The target was ribosomal silencing factor RsfS, from a marine metagenome.

Target sequence: MAIDPVSLNVKKLSSFTDYILIASGRSNRHIQSIGEKVIEDLKKNKIKPLGIEGQGSEGWLLIDLGDVVLHLMSADRRSFYDLEGLWDPNL

Starting antibody Fv, with heavy and light chains each numbered sequentially: VH: QVQLQQPGAELVKPGASVKLSCKASGYTSRYYVVHWVKQRPGRGLEWIGRIFSELNNAAYNEKFKSKATLTVDKPSSTAYMALSSLTSADSAVYYCARELVLESSGGIYWGQGTTLTVSS VL: QAVVTQESALTTSPGETVTLTCRSSTGAVTDSYLANWVQEKPDHLFTGLIGGTSNRIPGVPARFSGSLIGDKAALTITGGQTEDEAIYFCALGYRRTMVFGGGTKLTVL

Folding the sequences together gives this model.
Amino acid sequence: MAIDPVSLNVKKLSSFTDYILIASGRSNRHIQSIGEKVIEDLKKNKIKPLGIEGQGSEGWLLIDLGDVVLHLMSADRRSFYDLEGLWDPNL
Amino acid sequence: QVQLQQPGAELVKPGASVKLSCKASGYTSRYYVVHWVKQRPGRGLEWIGRIFSELNNAAYNEKFKSKATLTVDKPSSTAYMALSSLTSADSAVYYCARELVLESSGGIYWGQGTTLTVSS
Amino acid sequence: QAVVTQESALTTSPGETVTLTCRSSTGAVTDSYLANWVQEKPDHLFTGLIGGTSNRIPGVPARFSGSLIGDKAALTITGGQTEDEAIYFCALGYRRTMVFGGGTKLTVL
């Protein structure tokens, strides 16, 4: 179960995607497990990601779905890089 | 493996602006962070800011918010830092450092630095 | 605003273990500070050593390790070598920003 999910509409900010979803996991293992579950669920609905990055990294997994990019991050990396604070046009 | 190229030197007059470049090779992911760092003799290292390659979003040390502007040109894998209203206090060596935040091999790779001299 | 403090200089000998520390003015250093260690050798040669407190960067010799010791981040060189004579900087993350320490000059005699 992902922690504190946030959705950002980036249509006016990006030429590559419409939405960014950012959520946290409790640990790197939890993040990777959430990612595997997401990929499995997409496969059941016949959706194939355009790309997956960070499967071997510590605390940051990215799943590119084209119109949506999912960022799964540890709390400390999410706070440090603060993608949601920089990309929200209403902030 | 990842190599960052920065111009070796730039000489500019006070009051001018400059745009420093940092070109990467040997890395294919479009998702990375570039940090910029200032070094003056005897003053150690100052973190200027960073930019995440996606959406050209940057965060800045408050000290540099009105001085520096960070951008990325993703097709050329080149990061830029523009410095405005230059004074002699801006004379320093400026490094870029690319952080491979999503790679399993990880790492932060430093450029060789650009020596900026602001002189009348 | 935050100040990151390192020893100004340390001396060690080949084969000895030495530990460099990195303290935050804001309180005890935790994993959330994402401590980074970088080595500077002559002619402004910077090489990253440790990221995220303890993650050794690929290609960095195994004698370099990062940890938290007490309320500080630490870089330990186990069995130091003459080529380890350098200036070592730590950097700590503070929410969206990062602050470097003043650097530790390590002399290997």
């Amino acid at each position: 179960m992902a922690i504190d999910p946030v959705s950002l509409n980036v249509k006016k900010l990006s030429s590559f995607t419409d939405y960014i979803l950012i959520a946290s996991g409790r640990s790197n293992r939890h993040i990777q497990s959430i990612g595997e579950k997401v990929i499995e669920d997409l496969k059941k609905n016949k959706i194939k990601p355009l790309g997956i990055e960070g499967q071997g990294s510590e605390g940051w997994l990215l799943i590119d779905l084209g119109d949506v990019v999912l960022h799964l991050m540890s709390a400390d990396r999410r706070s440090f890089y603060d993608l949601e604070g920089l990309w929200d046009p209403n902030l | 493996q990842v190599q960052l190229q920065q111009p070796g030197a730039e000489l500019v007059k006070p009051g001018a602006s400059v745009k420093l470049s940092c070109k990467a090779s040997g890395y294919t992911s479009r998702y990375y962070v570039v940090h910029w760092v200032k070094q003056r003799p005897g003053r150690g290292l100052e973190w200027i800011g960073r930019i995440f390659s996606e959406l050209n979003n940057a965060a800045y040390n408050e000290k540099f918010k009105s001085k520096a502007t960070l951008t990325v040109d993703k097709p050329s894998s080149t990061a830029y830092m523009a410095l405005s209203s230059l004074t002699s206090a801006d004379s320093a060596v400026y490094y870029c450092a690319r952080e491979l935040v999503l790679e399993s091999s990880g790492g932060i790779y430093w450029g060789q630095g650009t020596t900026l001299t602001v002189s009348s | 605003q935050a100040v990151v403090t390192q020893e100004s200089a340390l001396t060690t000998s080949p084969g000895e273990t030495v530990t460099l520390t990195c303290r935050s003015s804001t309180g005890a250093v935790t994993d959330s500070y994402l401590a980074n260690w970088v080595q500077e050798k002559p002619d402004h040669l910077f090489t990253g050593l440790i990221g995220g407190t303890s993650n050794r960067i690929p290609g960095v010799p195994a004698r370099f390790s990062g940890s938290l010791i007490g309320d500080k981040a630490a870089l330990t060189i186990t069995g130091g070598q003459t080529e380890d004579e350098a200036i070592y900087f730590c950097a700590l993350g503070y929410r969206r920003t990062m602050v470097f320490g003043g650097g530790t000059k390590l002399t290997v005699l």

All structures and effects on binding described here were computational predictions, not measurements.

## Variant 1

Heavy Y31→S/L102→R ranked worse than the starting design. In CDR-H1, S31 kept tyrosine's contact with target L62 but lost E53. In CDR-H3, L102 had packed against target E53, G54, W60 and L62 and shared a backbone hydrogen bond with G54. Arginine traded these for a salt bridge to E53 and a backbone hydrogen bond to S57, which apparently did not repay the lost packing.

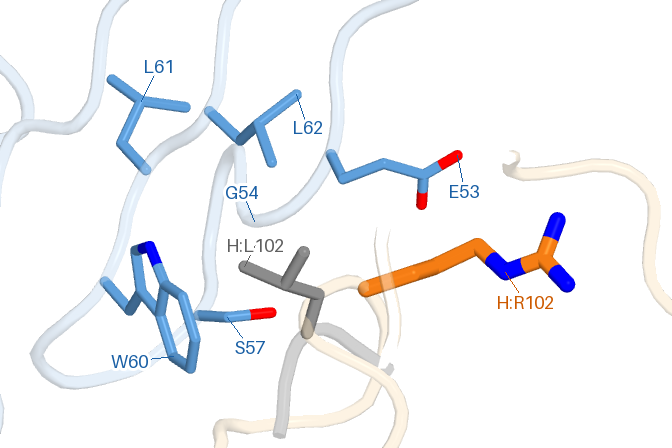
Heavy L102→R near target E53, G54, W60 and L62, with the old side chain gray, the new one orange and target residues blue. In every panel, a dashed line is a polar contact in that particular model; the text counts only contacts that most of the models share.

## Variant 2

Heavy Y31→M/V101→Q was predicted to be strongly deleterious, and no reliable pose emerged. V101, in CDR-H3, had rested against target W60 and Y81. A polar amide may suit that aromatic surface poorly, though the ring at heavy 31 was removed too.

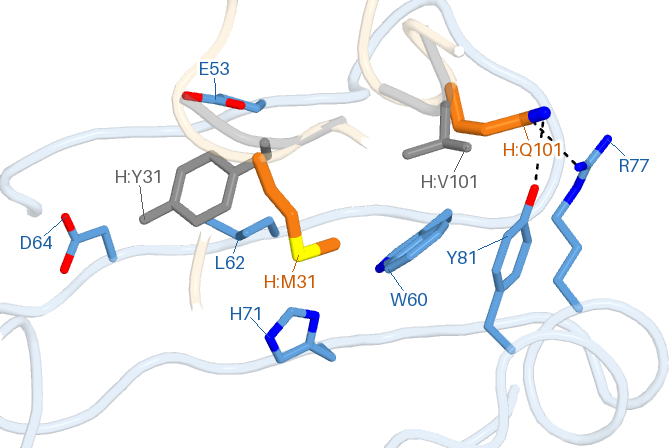
Heavy Y31→M/V101→Q with target E53, W60, L62 and Y81.

## Variant 3

Heavy E54→V/A59→T, both in CDR-H2, was expected to reduce affinity. Unlike glutamate, V54 engaged the target, packing against F16 and making a backbone hydrogen bond to S14. T59 lost alanine's faint touch on target L86, and heavy L55 left target V10. These small shifts did not clearly explain the outcome.

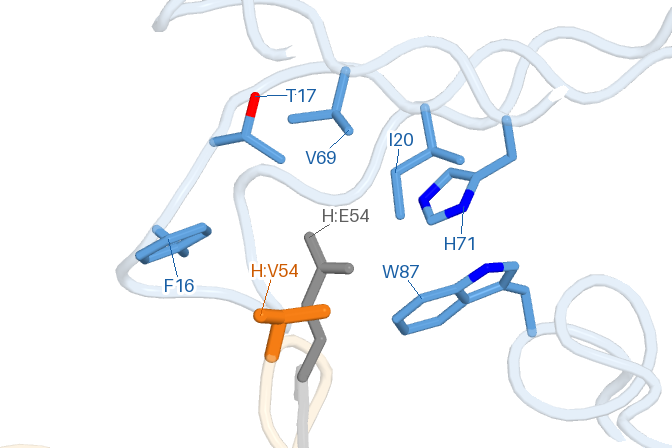
Heavy E54→V near target F16, T17 and I20.

## Variant 4

Heavy E54→K/L55→M also ranked below the starting design. K54 reached target F16, while M55 exchanged leucine's partners, V10, L13 and S14, for I20 and W87. Methionine's flexibility may have carried a cost, but the contacts singled out neither edit.

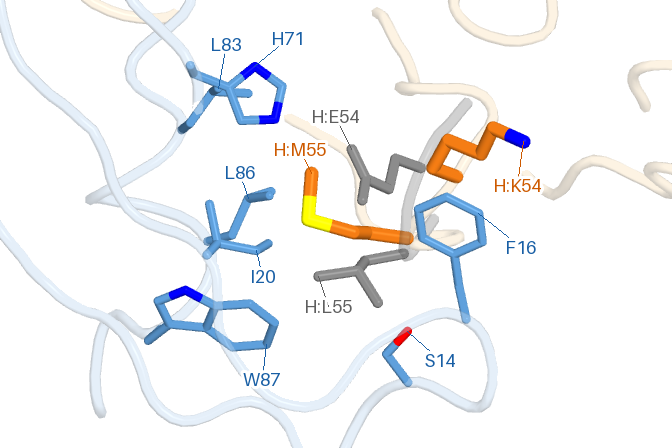
Heavy E54→K/L55→M with target S14, F16, I20 and W87.

## Variant 5

Heavy E99→T with light R96→H ranked far worse, leaving the binding mode uncertain. Heavy E99, in CDR-H3, had hydrogen-bonded to and packed against target Y81. Light R96, in CDR-L3, had formed a salt bridge with target D82. Shorter, largely uncharged replacements probably could not sustain these interactions.

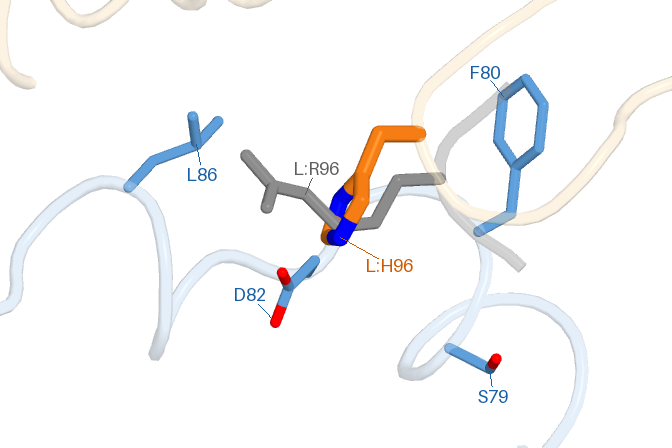
Light R96→H near target F80, D82 and L86.

## Variant 6

For heavy S29→W/E99→T, the prediction was a large loss of affinity, again without a dependable pose. Tryptophan replaced a small CDR-H1 residue that had hydrogen-bonded to target E53. The recurrence of E99→T suggested that its bond to target Y81 mattered, although that edit was never tested alone.

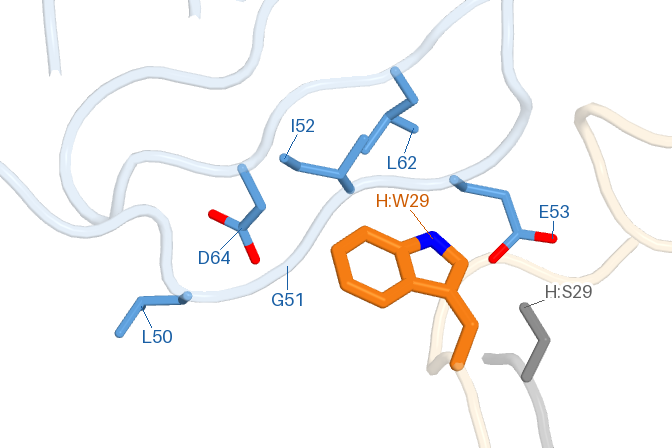
Heavy S29→W near target E53, L62 and D64.

## Variant 7

Light R95→G/R96→K was predicted to be neutral, and the starting design remained the current lead. R95 had only grazed target S79, F80 and D82, so glycine gave up little. K96 lost contact with target L86 but kept the salt bridge to D82, suggesting that either long, positive side chain could serve.

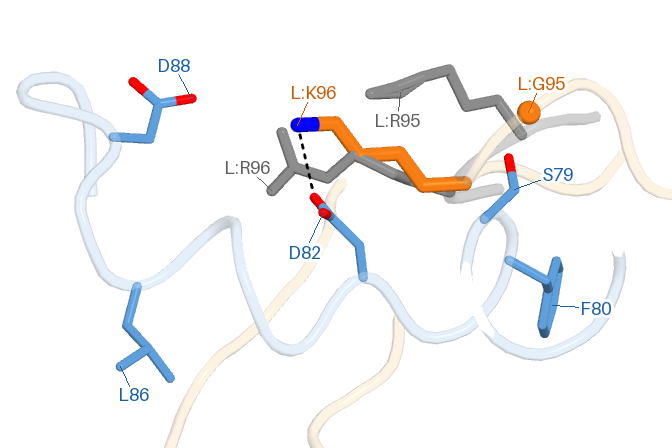
Light R95→G/R96→K with target S79, F80, D82 and L86.

## Variant 8

Heavy F52→A/L102→I was expected to reduce affinity sharply, and the complex could not be placed with confidence. F52, in CDR-H2, had packed against target W60, H71 and L83, a space alanine could hardly fill. Isoleucine's branching near the backbone may also have disturbed the fit at target G54 and W60.

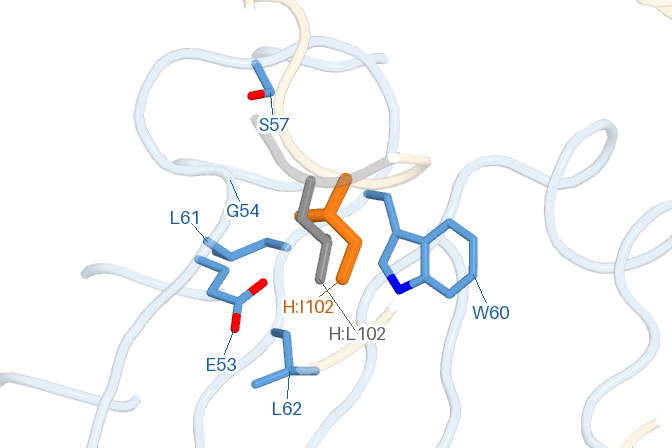
Heavy L102→I beside target E53, G54, W60 and L62.

## Variant 9

Heavy S104→V with light R95→T ranked level with the current lead and was not kept. In CDR-H3, valine lay against target G56 as serine had, and light T95 only brushed target S79. Both positions appeared peripheral and tolerant.

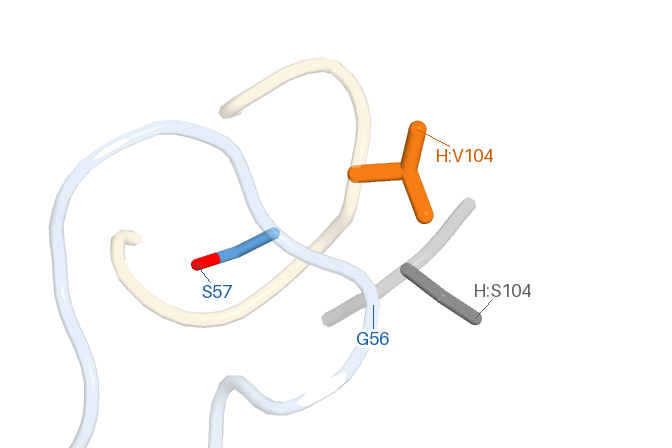
Heavy S104→V beside target G56 and S57.

## Variant 10

Heavy L55→V/V101→W was predicted to be highly deleterious and gave no trustworthy pose. Valine shortened the side chain that had reached target V10, L13 and S14, while tryptophan may have crowded target W60 and Y81. The two effects could not be separated.

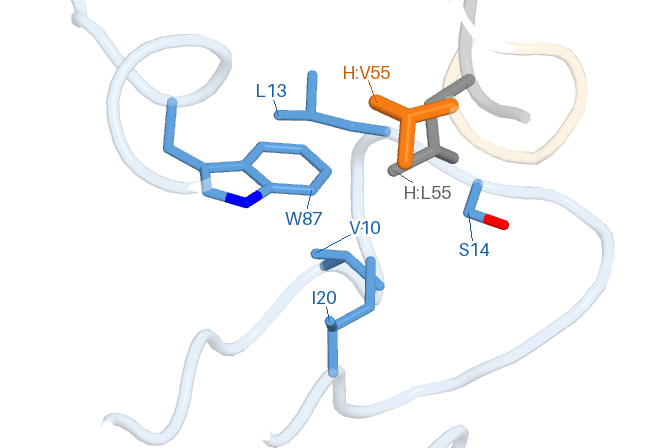
Heavy L55→V near target V10, L13 and S14.

## Variant 11

Heavy S29→K/E54→K ranked worse. K29 lost serine's hydrogen bond to target E53 and formed no salt bridge in its place, despite the complementary charge. K54 again met target F16, and heavy L55 lost target V10. As in variants 3 and 4, reaching F16 from position 54 was not enough.

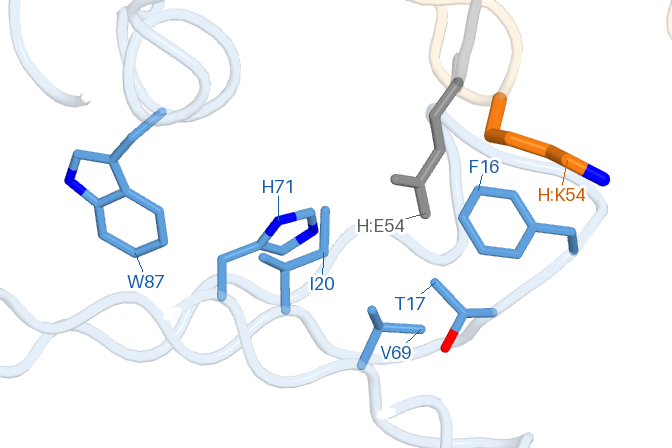
Heavy E54→K near target F16, T17 and I20.

## Variant 12

Heavy L55→Y with light T97→H was expected to enhance affinity and became the current lead. Y55 left target V10 and L13, kept S14, spread across I20, H71, L83 and L86, and hydrogen-bonded to H71. A rigid ring with a polar tip plausibly suited this mostly hydrophobic patch around a histidine. Light H97, in CDR-L3, only skimmed target F80, as threonine had, so the tyrosine was the likelier contributor.

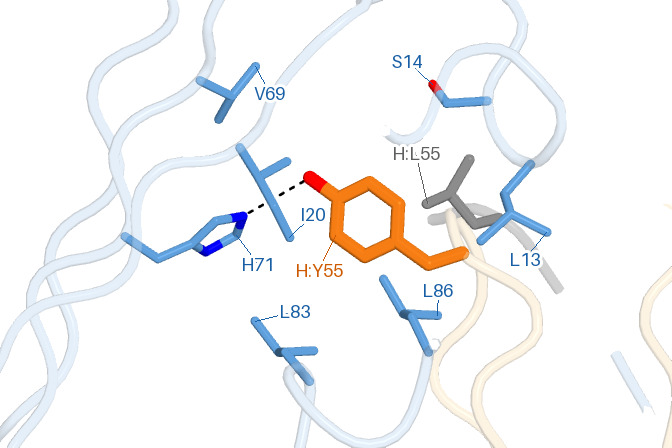
Heavy L55→Y among target I20, H71, L83 and L86.

## Variant 13

Heavy V101→R with light S32→L ranked far below the current lead. R101 still touched target W60 and Y81, and light L32, in CDR-L1, still touched D76. However, heavy V33 lost target Y81 and heavy F52 lost W60. A long, charged residue may have unsettled this aromatic cluster, and leucine offered acidic D76 no polar partner.

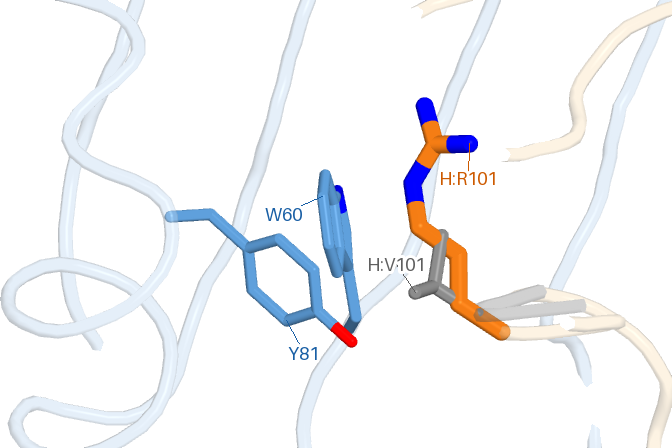
Heavy V101→R against target W60 and Y81.

## Variant 14

Heavy Y31→W/F52→Y was predicted to be beneficial, and both edits joined the current lead. Y31 had been packing only against target L62, whereas the larger W31 also covered F16 and E53. Y52 left target W60, kept L83, added Y81 and L86, and hydrogen-bonded to the Y81 backbone, a bond that heavy R50 gave up. Heavy Y55 also gained target F16 and W87. Broader aromatic packing probably helped, though neither edit was isolated.

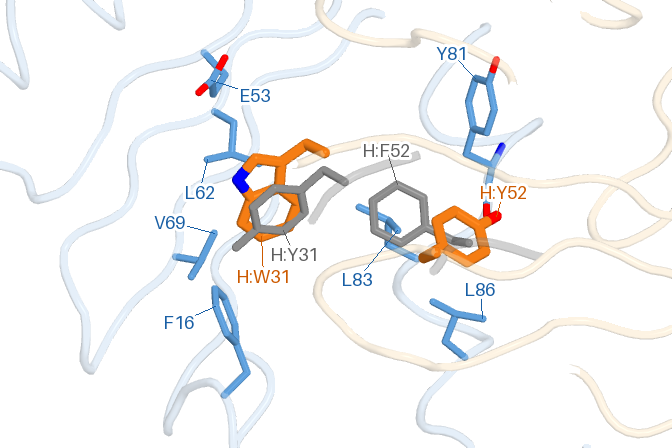
Heavy Y31→W/F52→Y with target F16, E53, L62, Y81, L83 and L86.

## Variant 15

Heavy V101→A with light R96→Y was expected to lower affinity. A101 retained target W60 and Y81. Light Y96, however, scarcely reached target D82, losing arginine's salt bridge, its packing against L91 and its hydrogen bond to the G85 backbone. Light R95 lost its own bridge to D82. Set beside the tolerated lysine, this pointed to a need for positive charge there.

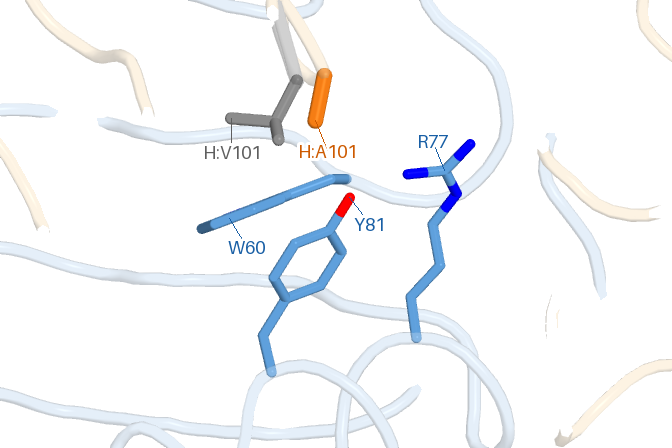
Heavy V101→A near target W60 and Y81.

## Variant 16

Heavy R30→K/E54→P ranked better and was carried forward. In CDR-H1, R30 had by then only marginal contact with target F16 and D64, while K30 packed against F16 and formed a salt bridge with D64. P54 kept the F16 contact that glutamate had acquired, and may have stiffened CDR-H2. A close approach between like charges, light D31 and target D76, also disappeared.

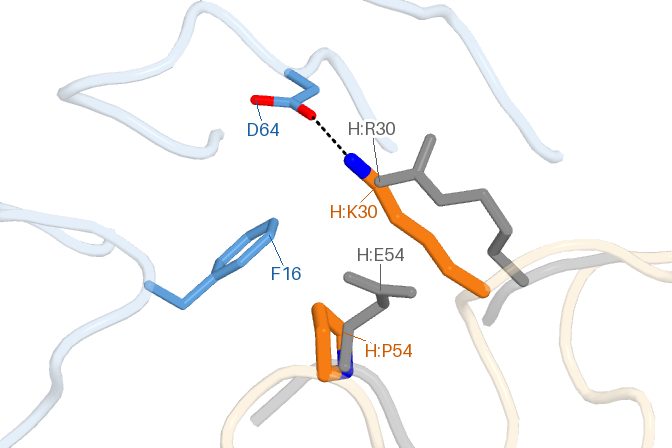
Heavy R30→K/E54→P with target F16 and D64.

## Variant 17

Heavy W31→A with light N55→E was predicted to be strongly deleterious. W31 had covered target F16, E53, L62, D64 and V69, but alanine only grazed E53. Heavy Y52 also lost target Y81 and L86. In CDR-L2, light E55 replaced a residue with no stable contact and brought negative charge near target E58. Lost packing and repulsion could both have contributed.

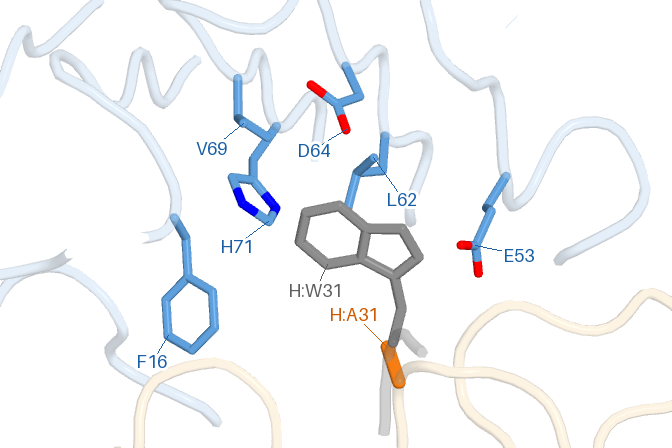
Heavy W31→A with target F16, E53, L62, D64 and V69.

## Variant 18

Heavy Y52→T with light L34→F ranked far worse. T52 kept only a faint touch on target L83, losing Y81 and L86 and the hydrogen bond to the Y81 backbone. In CDR-L1, light F34 added target D76 to leucine's R77 and F80, apparently too little to compensate. As in variant 8, losing the ring at heavy 52 accompanied a large drop.

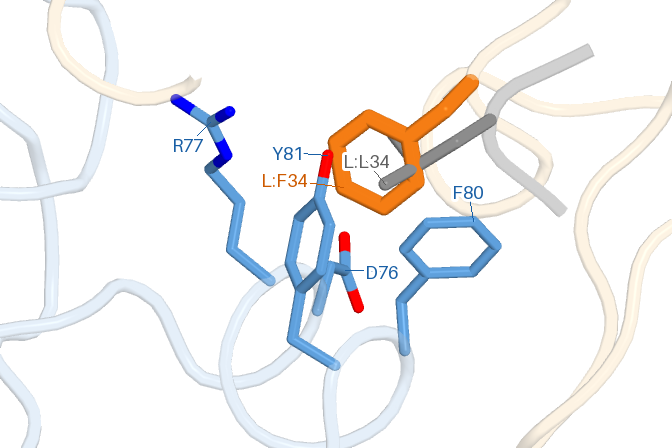
Light L34→F beside target D76, R77 and F80.

## Final design

Variant 16 was the best design overall, ranking far above the start with a confidently predicted interface. It carried heavy R30→K/Y31→W/F52→Y/E54→P/L55→Y and light T97→H.

Final sequence: VH: QVQLQQPGAELVKPGASVKLSCKASGYTSKWYVVHWVKQRPGRGLEWIGRIYSPYNNAAYNEKFKSKATLTVDKPSSTAYMALSSLTSADSAVYYCARELVLESSGGIYWGQGTTLTVSS VL: QAVVTQESALTTSPGETVTLTCRSSTGAVTDSYLANWVQEKPDHLFTGLIGGTSNRIPGVPARFSGSLIGDKAALTITGGQTEDEAIYFCALGYRRHMVFGGGTKLTVL

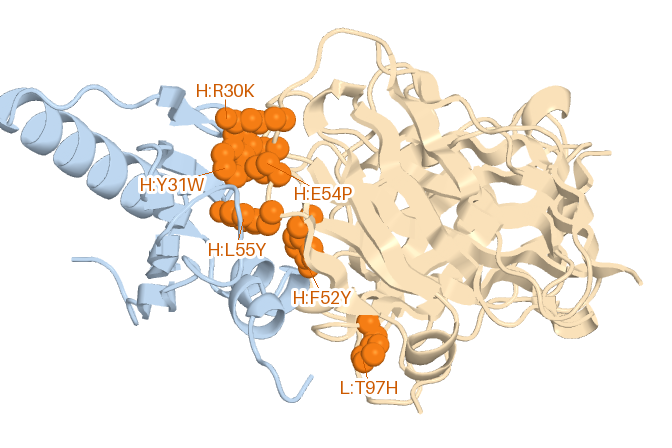
The whole final complex, with the target pale blue, the binder pale orange and side chains that differ from the start as orange spheres.

## What the target wanted

The predictions favored large aromatics on the target's hydrophobic surface: tryptophan at heavy 31 over F16, L62 and V69, tyrosine at heavy 52 against Y81, L83 and L86, and tyrosine at heavy 55 against F16, I20, H71 and W87. Both tyrosines added hydrogen bonds to their packing. Proline was accommodated at heavy 54, and aliphatic heavy V101 and L102 were preferred around target W60.

Polar anchors completed the modelled interface: heavy K30 to target D64, heavy E99 to Y81, and arginine or lysine at light 96 to D82. Heavy R50 and light L34 and M98 surrounded target F80, while heavy 104 and light 95 tolerated change.

The predictions argued against small residues at heavy 31 or 52, replacing heavy E99, V101 or L102, removing the charge at light 96, and placing an acid near target E58. Because every variant paired two edits, these preferences for individual positions remained inferences.